# Side-chain preferences at a nanobody interface with Fgd5

The surface that this nanobody covers on mouse Fgd5 (FYVE, RhoGEF and PH domain-containing protein 5) is largely helical, with hydrophobic side chains lying among polar and charged ones. All structures and binding effects described here are computed and would need confirming by experiment.

Target sequence: RALVIAQELLSSEKAYVQMLQHLSLDFHGAVLRALENVEQEGREPLAQEELRQGLRELPAICDLHQGILESLEQRLGDCGEGQPQVADIFLAREQEFEHHAAHILQFDRYLGLLAESCLLSPRLATTVREFEQSSQGGGQSMKHRMLRVVQRLFQYQVLLTDYLNNLCPDSAEYDNTQSALTLISKVTDRANES

Starting nanobody: QLQLVETGGGLVKPGGSLRLSCVVSGFTFSRAWMAWVRQAPGKELEWVSSISPGGNHTYYEDSVKGRFTISTDNAKNTLYLQMSSLKPEDTAVYYCARISVYLRTDYEYFDHWGQGTQVTVSS

Computed backbone of the complex, before any changes:
Amino acid sequence: RALVIAQELLSSEKAYVQMLQHLSLDFHGAVLRALENVEQEGREPLAQEELRQGLRELPAICDLHQGILESLEQRLGDCGEGQPQVADIFLAREQEFEHHAAHILQFDRYLGLLAESCLLSPRLATTVREFEQSSQGGGQSMKHRMLRVVQRLFQYQVLLTDYLNNLCPDSAEYDNTQSALTLISKVTDRANES
Amino acid sequence: QLQLVETGGGLVKPGGSLRLSCVVSGFTFSRAWMAWVRQAPGKELEWVSSISPGGNHTYYEDSVKGRFTISTDNAKNTLYLQMSSLKPEDTAVYYCARISVYLRTDYEYFDHWGQGTQVTVSS
Repeated sequence: RALVIAQELLSSEKAYVQMLQHLSLDFHGAVLRALENVEQEGREPLAQEELRQGLRELPAICDLHQGILESLEQRLGDCGEGQPQVADIFLAREQEFEHHAAHILQFDRYLGLLAESCLLSPRLATTVREFEQSSQGGGQSMKHRMLRVVQRLFQYQVLLTDYLNNLCPDSAEYDNTQSALTLISKVTDRANES
Repeated sequence: QLQLVETGGGLVKPGGSLRLSCVVSGFTFSRAWMAWVRQAPGKELEWVSSISPGGNHTYYEDSVKGRFTISTDNAKNTLYLQMSSLKPEDTAVYYCARISVYLRTDYEYFDHWGQGTQVTVSS
């Protein structure tokens, strides 16, 4: 049923945003502070500056998905009153999804820079290890969590395909969902080309 | 019928190499995220490596980076893990897995698993 799949999209987006908030607000802040302490001690490797610049993408990705979550909550909070209409939430954010693709293309590089920076900074290595061992970590490595950032766009393809298959083909939502899938597929194809 | 079949495990001395294979059937292999996950005796499952659809992006746990290489051959619907510089701590059952799209908790992250292949690193 289309409504059930829309609810799956909402609940998975909520979990994803919670993970992104942990990464973009808590971890990102702790890493930046650890890198600044290295600078104050007269050590400023070039790899750490590039890592700092790459981490700036996390707030933008978090903002994108917070907006999607809020729109999904609004549209589906009153779903007993009508049919779900969620496809335009994605269509309105084409430019922001381009930022997501750019991050995907750089993700392996940023993971490498993080690992290299941990070798050069015991404080950073400790920060990362402590974050991975936190109750919010649940045994997942930081690299595994950052991989989820990359994977979400591909998950949208599957969820929206399932959603489309449960919509009336004559409905406006069917047409909008096809357009959203085209957008997401274009973004994920660009991410795979490199 | 979805099937994931691992091969290539065995006994190897420290410093040695092995290549694991996972032959996949029952879904479009080139459109799926695939992973290797291992379980050492008495330990929890540990993610080892993942590869994007199409094979362009690879990811590794820190303990294996530089020693292991994940790859795919779409023509053969096969996922590989090339392991080199093997250590006794790499001893585990290695599983091929597909990453779920409906991820809300860690137990739903991998939706299909192979039967596993034993890798033993000892002198």

Numbering is sequential along each chain and follows no antibody scheme. In the starting model, the binder's CDR1 loop lies against target Leu147 and Phe154, CDR2 reaches Ala191 and Asn192, and CDR3 spans the stretch from Gln140 to Asp162.

## 1. T58H

In terms of predicted binding, T58H leaves the binder roughly on par with the starting design, which is retained. Neither threonine nor histidine holds a lasting target contact at this CDR2 position. Nearby binder residues gain hydrogen bonds to target Asn192 and Ser194, while CDR3 loses polar links to His144 and Arg148.

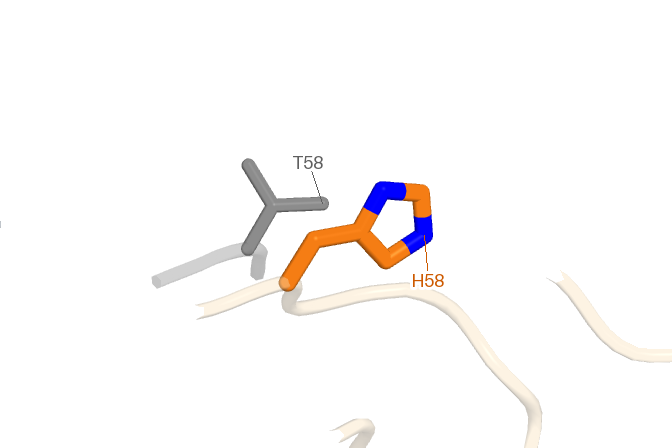
T58H is shown with the old side chain gray and the new one orange; target residues, blue in close-ups, are too distant to appear. Each close-up shows one of several predicted models, with close polar atoms joined by dashes; the description keeps to bonds found in a majority of the models.

## 2. S50K

Modelled in complex with the target, the S50K candidate is seemingly a weaker binder and is set aside. Ser50 in CDR2 only grazes target Leu147, and the lysine variant cannot be placed reliably. A long, charged side chain may be hard to accommodate beside this hydrophobic residue.

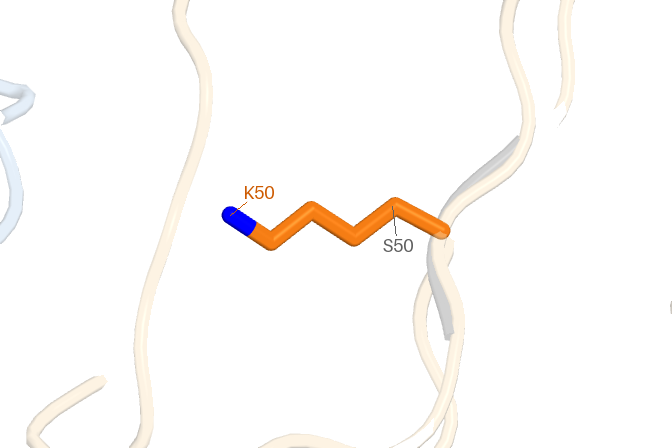
S50K is shown with the old binder superimposed on the new pose and no target residue near enough to draw.

## 3. P53M + D106M

With P53M + D106M, the complex is predicted to stay about as stable as before, so the starting design remains. In CDR2, Pro53 rests on target Phe154, whereas Met53 reaches Val158. In CDR3, Asp106 hydrogen-bonds to target Gln140 and pairs with Arg148, whereas the uncharged Met106 lies against Gln18 and Met19. Binder Arg31 also gains a salt bridge to target Asp162, and the gains and losses may simply cancel.

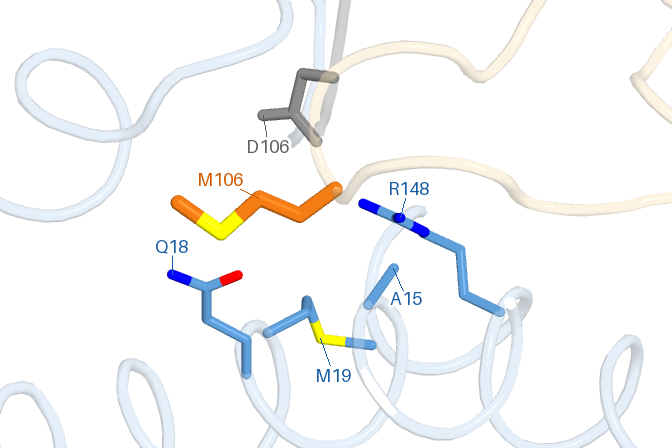
D106M is shown with target Ala15, Gln18, Met19 and Arg148, the old binder superimposed on the new pose.

## 4. A32Y + D106E

Set against the starting design, the A32Y + D106E candidate is predicted to bind more tightly, and it becomes the best design so far. Ala32 in CDR1 has no persistent partner, but the larger Tyr32 reaches target Val158. Glu106 gives up the hydrogen bond and salt bridge of Asp106 and only brushes target Gly138, Gln140, Arg145 and Arg148. The new aromatic packing could help, although the two mutations' contributions cannot be separated.

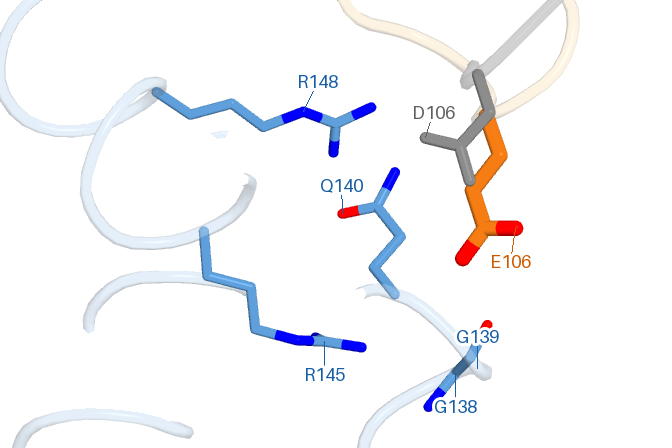
D106E is shown beside target Gly138, Gly139, Gln140, Arg145 and Arg148.

## 5. W33Y + E106D

It seems that W33Y + E106D, placed in the best design so far, is highly unfavorable to predicted binding, and neither mutation is kept. Beforehand, Trp33 in CDR1 lies against target Leu147, Val150, Gln151 and Phe154, while Glu106 makes only glancing contacts. Afterwards, no dependable binding arrangement emerges. Loss of the broad indole ring is a plausible cause, but this pair alone cannot establish it.

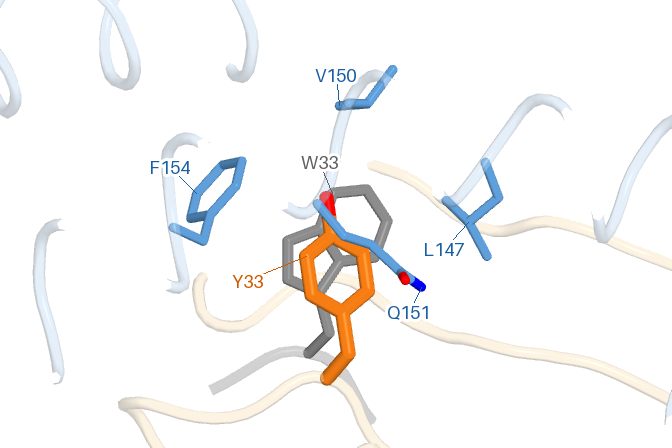
W33Y is shown among target Leu147, Val150, Gln151 and Phe154.

## 6. H57F

For computed binding, H57F puts the binder about level with the best design so far and is not adopted. His57 in CDR2 hydrogen-bonds to the backbone of target Ala191. Phenylalanine cannot do so and instead nestles against Phe154, Ala191 and Asn192, while binder Tyr32 and Trp33 lose some packing. The new ring contacts, with hydrogen bonds gained elsewhere, appear to offset these losses.

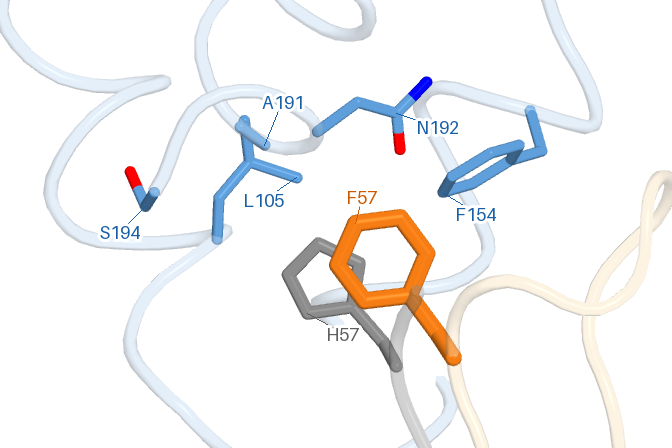
H57F is shown with target Leu105, Phe154, Ala191, Asn192 and Ser194.

## 7. S100L

The S100L candidate, modelled with the target, is seemingly a much weaker binder and is dropped. Ser100 in CDR3 hydrogen-bonds through its backbone to target Gln155, whereas the placement of the leucine variant is uncertain. Leucine offers the same backbone groups, so the penalty may come from crowding or an altered loop shape.

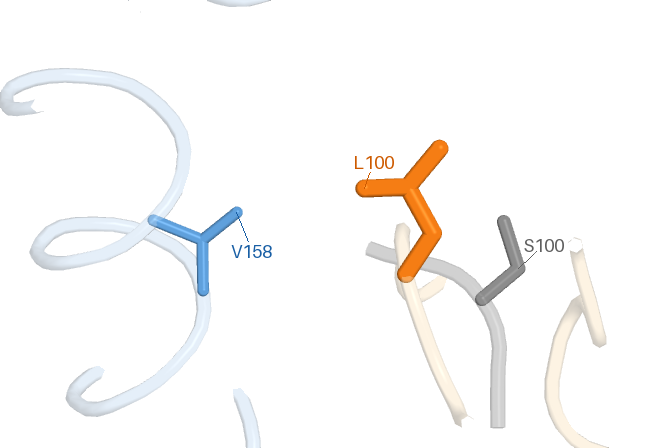
S100L is shown near target Val158.

## 8. W33Y

Owing to W33Y alone, the complex is predicted to weaken greatly, and tryptophan stays. The fit of binder Trp33 against target Leu147, Val150, Gln151 and Phe154 again gives way to an unreliable model. This mutation is therefore sufficient for a large loss, without E106D. Tyrosine is also aromatic, but its smaller ring and polar hydroxyl probably suit this mostly hydrophobic patch poorly.

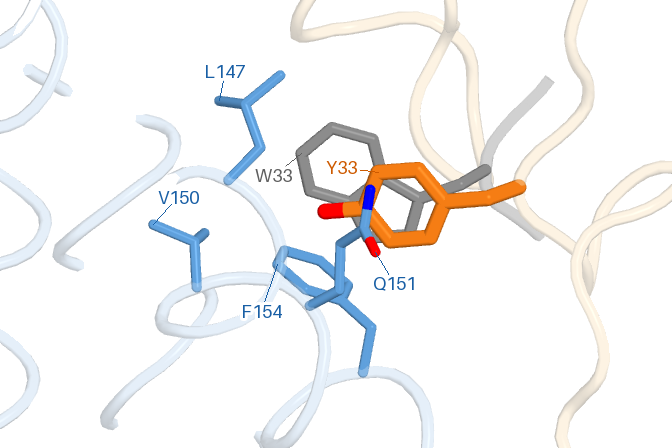
The single mutation W33Y is shown with target Leu147, Val150, Gln151 and Phe154.

## 9. L103I

Placed in the best design so far, L103I appears favorable to predicted binding and is carried forward. Leu103 in CDR3 leans on target Gln155, while Ile103 only skims Ser12, Ala15, Arg148 and Gln155. Neighboring binder Tyr102 gains a hydrogen bond to target Asp162. Isoleucine's own contacts do not explain the improvement, though its branching near the backbone might steady the loop.

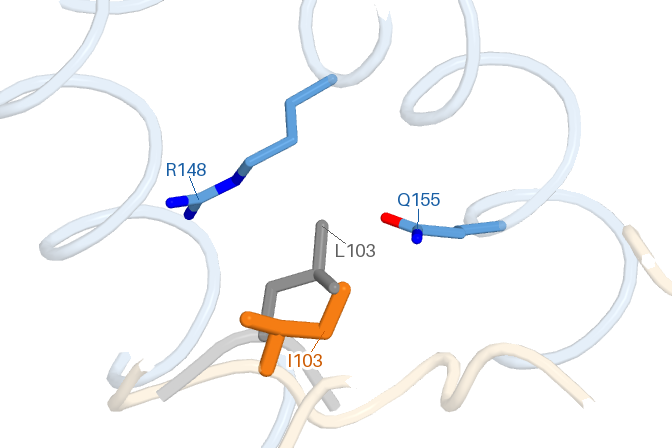
L103I is shown beside target Arg148 and Gln155.

## 10. I99W

In terms of predicted binding, I99W makes the binder inferior to the best design so far and is discarded. Ile99 in CDR3 contacts target Gln151, and tryptophan extends that packing to His144, Leu147 and Arg148. Binder Arg31 also gains contacts, but Asn56 and His57 lose their hydrogen bonds to the target backbone at Asn192 and Ala191. The bulky ring may shift the binder, buying local contact at the expense of CDR2.

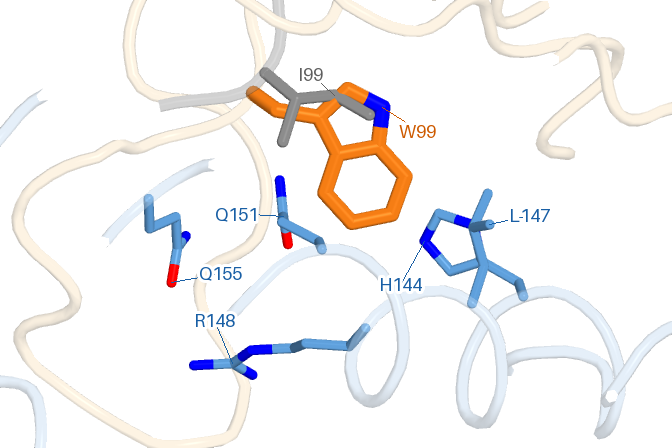
I99W is shown with target His144, Leu147, Arg148, Gln151 and Gln155.

## 11. I99E

Modelled in the complex, the I99E candidate is seemingly a much stronger binder and becomes the best design so far. Where isoleucine only rests against target Gln151, glutamate hydrogen-bonds to both Gln151 and His144, lies against His144 and forms a salt bridge with Arg148. The backbone of binder Ser100 also engages Arg148, while binder Tyr109 gives up its hydrogen bonds to His144 and Gln151. A hydrogen-bonding side chain probably suits this polar, basic patch better than a hydrocarbon does.

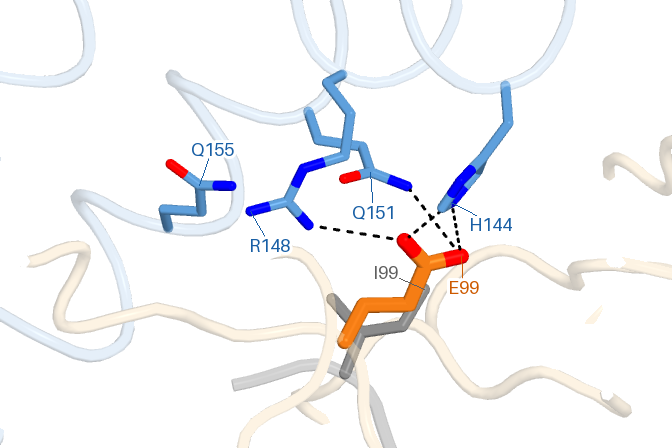
I99E is shown with target His144, Arg148, Gln151 and Gln155.

## 12. E99Y

With E99Y, the computed strength of the complex stays much as before, and Glu99 is retained. Tyrosine loses the salt bridge and the hydrogen bond to target Gln151, but still hydrogen-bonds to His144 and lays its ring against His144, Arg148 and Gln151. Negative charge thus seems dispensable here. Glutamate and tyrosine share the bond to His144 that isoleucine and tryptophan lack, which may explain their advantage.

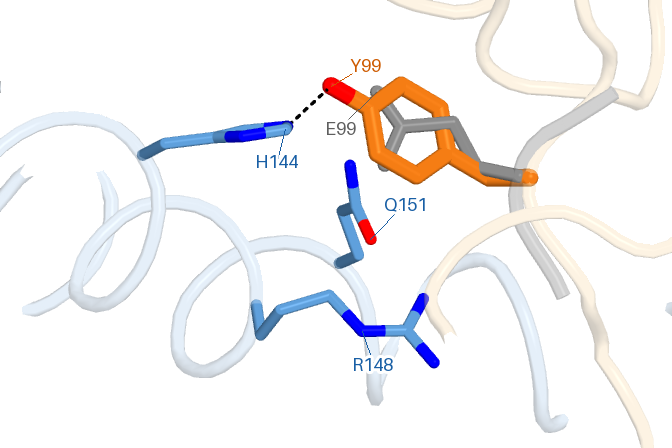
E99Y is shown beside target His144, Arg148 and Gln151.

## 13. T105W

The T105W candidate and the best design so far are predicted to bind about equally, so threonine stays. Both side chains make only slight contact with target Ala15 from this CDR3 position. Elsewhere, binder Tyr107 gains a hydrogen bond to target His22, while the loop's backbone loses bonds to Ser12 and Arg148. The added bulk apparently finds little surface to bury.

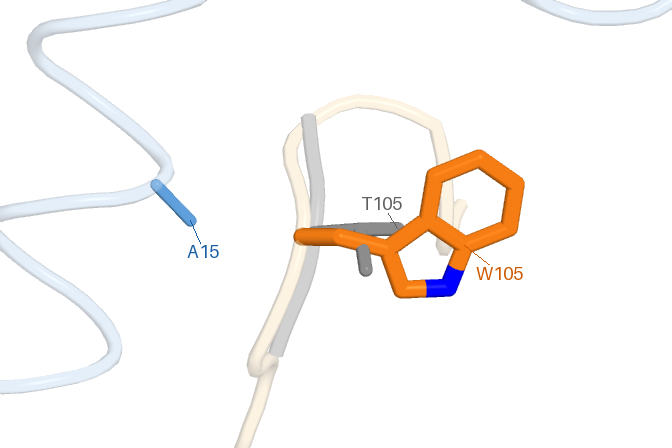
T105W is shown near target Ala15.

## 14. F110L

It seems that F110L is unfavorable to predicted binding, and it is not kept. Phe110 in CDR3 sits against target His144, whereas leucine holds no stable contact. Binder Glu99 also loses its packing against His144, and Ser100 its hydrogen bonds to target Arg148. The ring may both cover the histidine and support the rest of the loop.

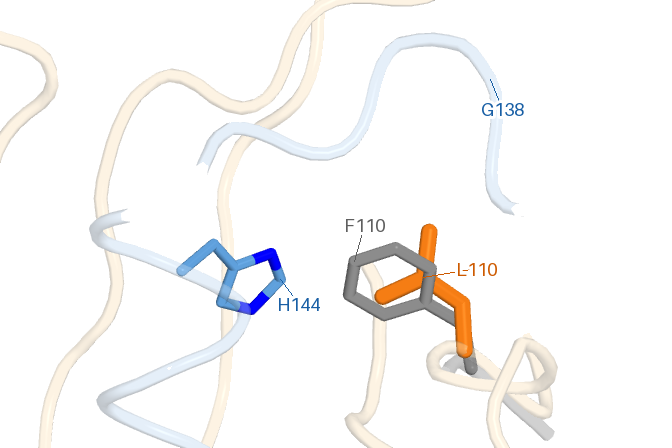
F110L is shown with target Gly138 and His144.

## The resulting design and what the target favors

The best design overall carries A32Y + I99E + L103I + D106E. Its interface is modelled with confidence, and it is predicted to bind far better than the starting nanobody.

Final sequence: QLQLVETGGGLVKPGGSLRLSCVVSGFTFSRYWMAWVRQAPGKELEWVSSISPGGNHTYYEDSVKGRFTISTDNAKNTLYLQMSSLKPEDTAVYYCARESVYIRTEYEYFDHWGQGTQVTVSS

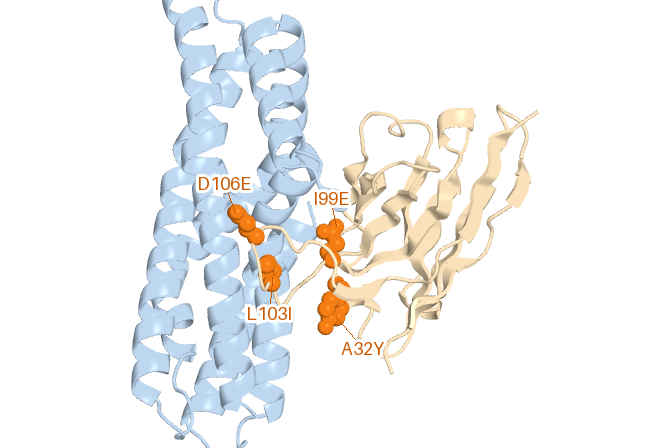
The whole final complex is shown with the target pale blue, the binder pale orange and the side chains of A32Y + I99E + L103I + D106E as orange spheres.

The predictions favor a binder that matches two adjoining patches. The mostly hydrophobic one around target Leu147 and Phe154 calls for the broad ring of binder Trp33. The polar one formed by target His144, Arg148 and Gln151 prefers glutamate or tyrosine at binder position 99, hydrogen-bonded to His144, with the aromatic Phe110 alongside. Within CDR3, the small Ser100 and the branched Ile103 are each favored over leucine.

Binder Tyr32 and Glu106 are supported only as a pair. In the final model, Tyr32 covers target Val158, and Glu106 has moved to Gln18, Met19 and His22. Binder positions 57, 58 and 105 tolerate the replacements tried, without predicted benefit.

The predictions argue against lysine at binder position 50, tryptophan at 99, and smaller replacements for Trp33 or Phe110. They favor side chains that fit the local chemistry while preserving the neighboring loops' contacts over those that merely add bulk.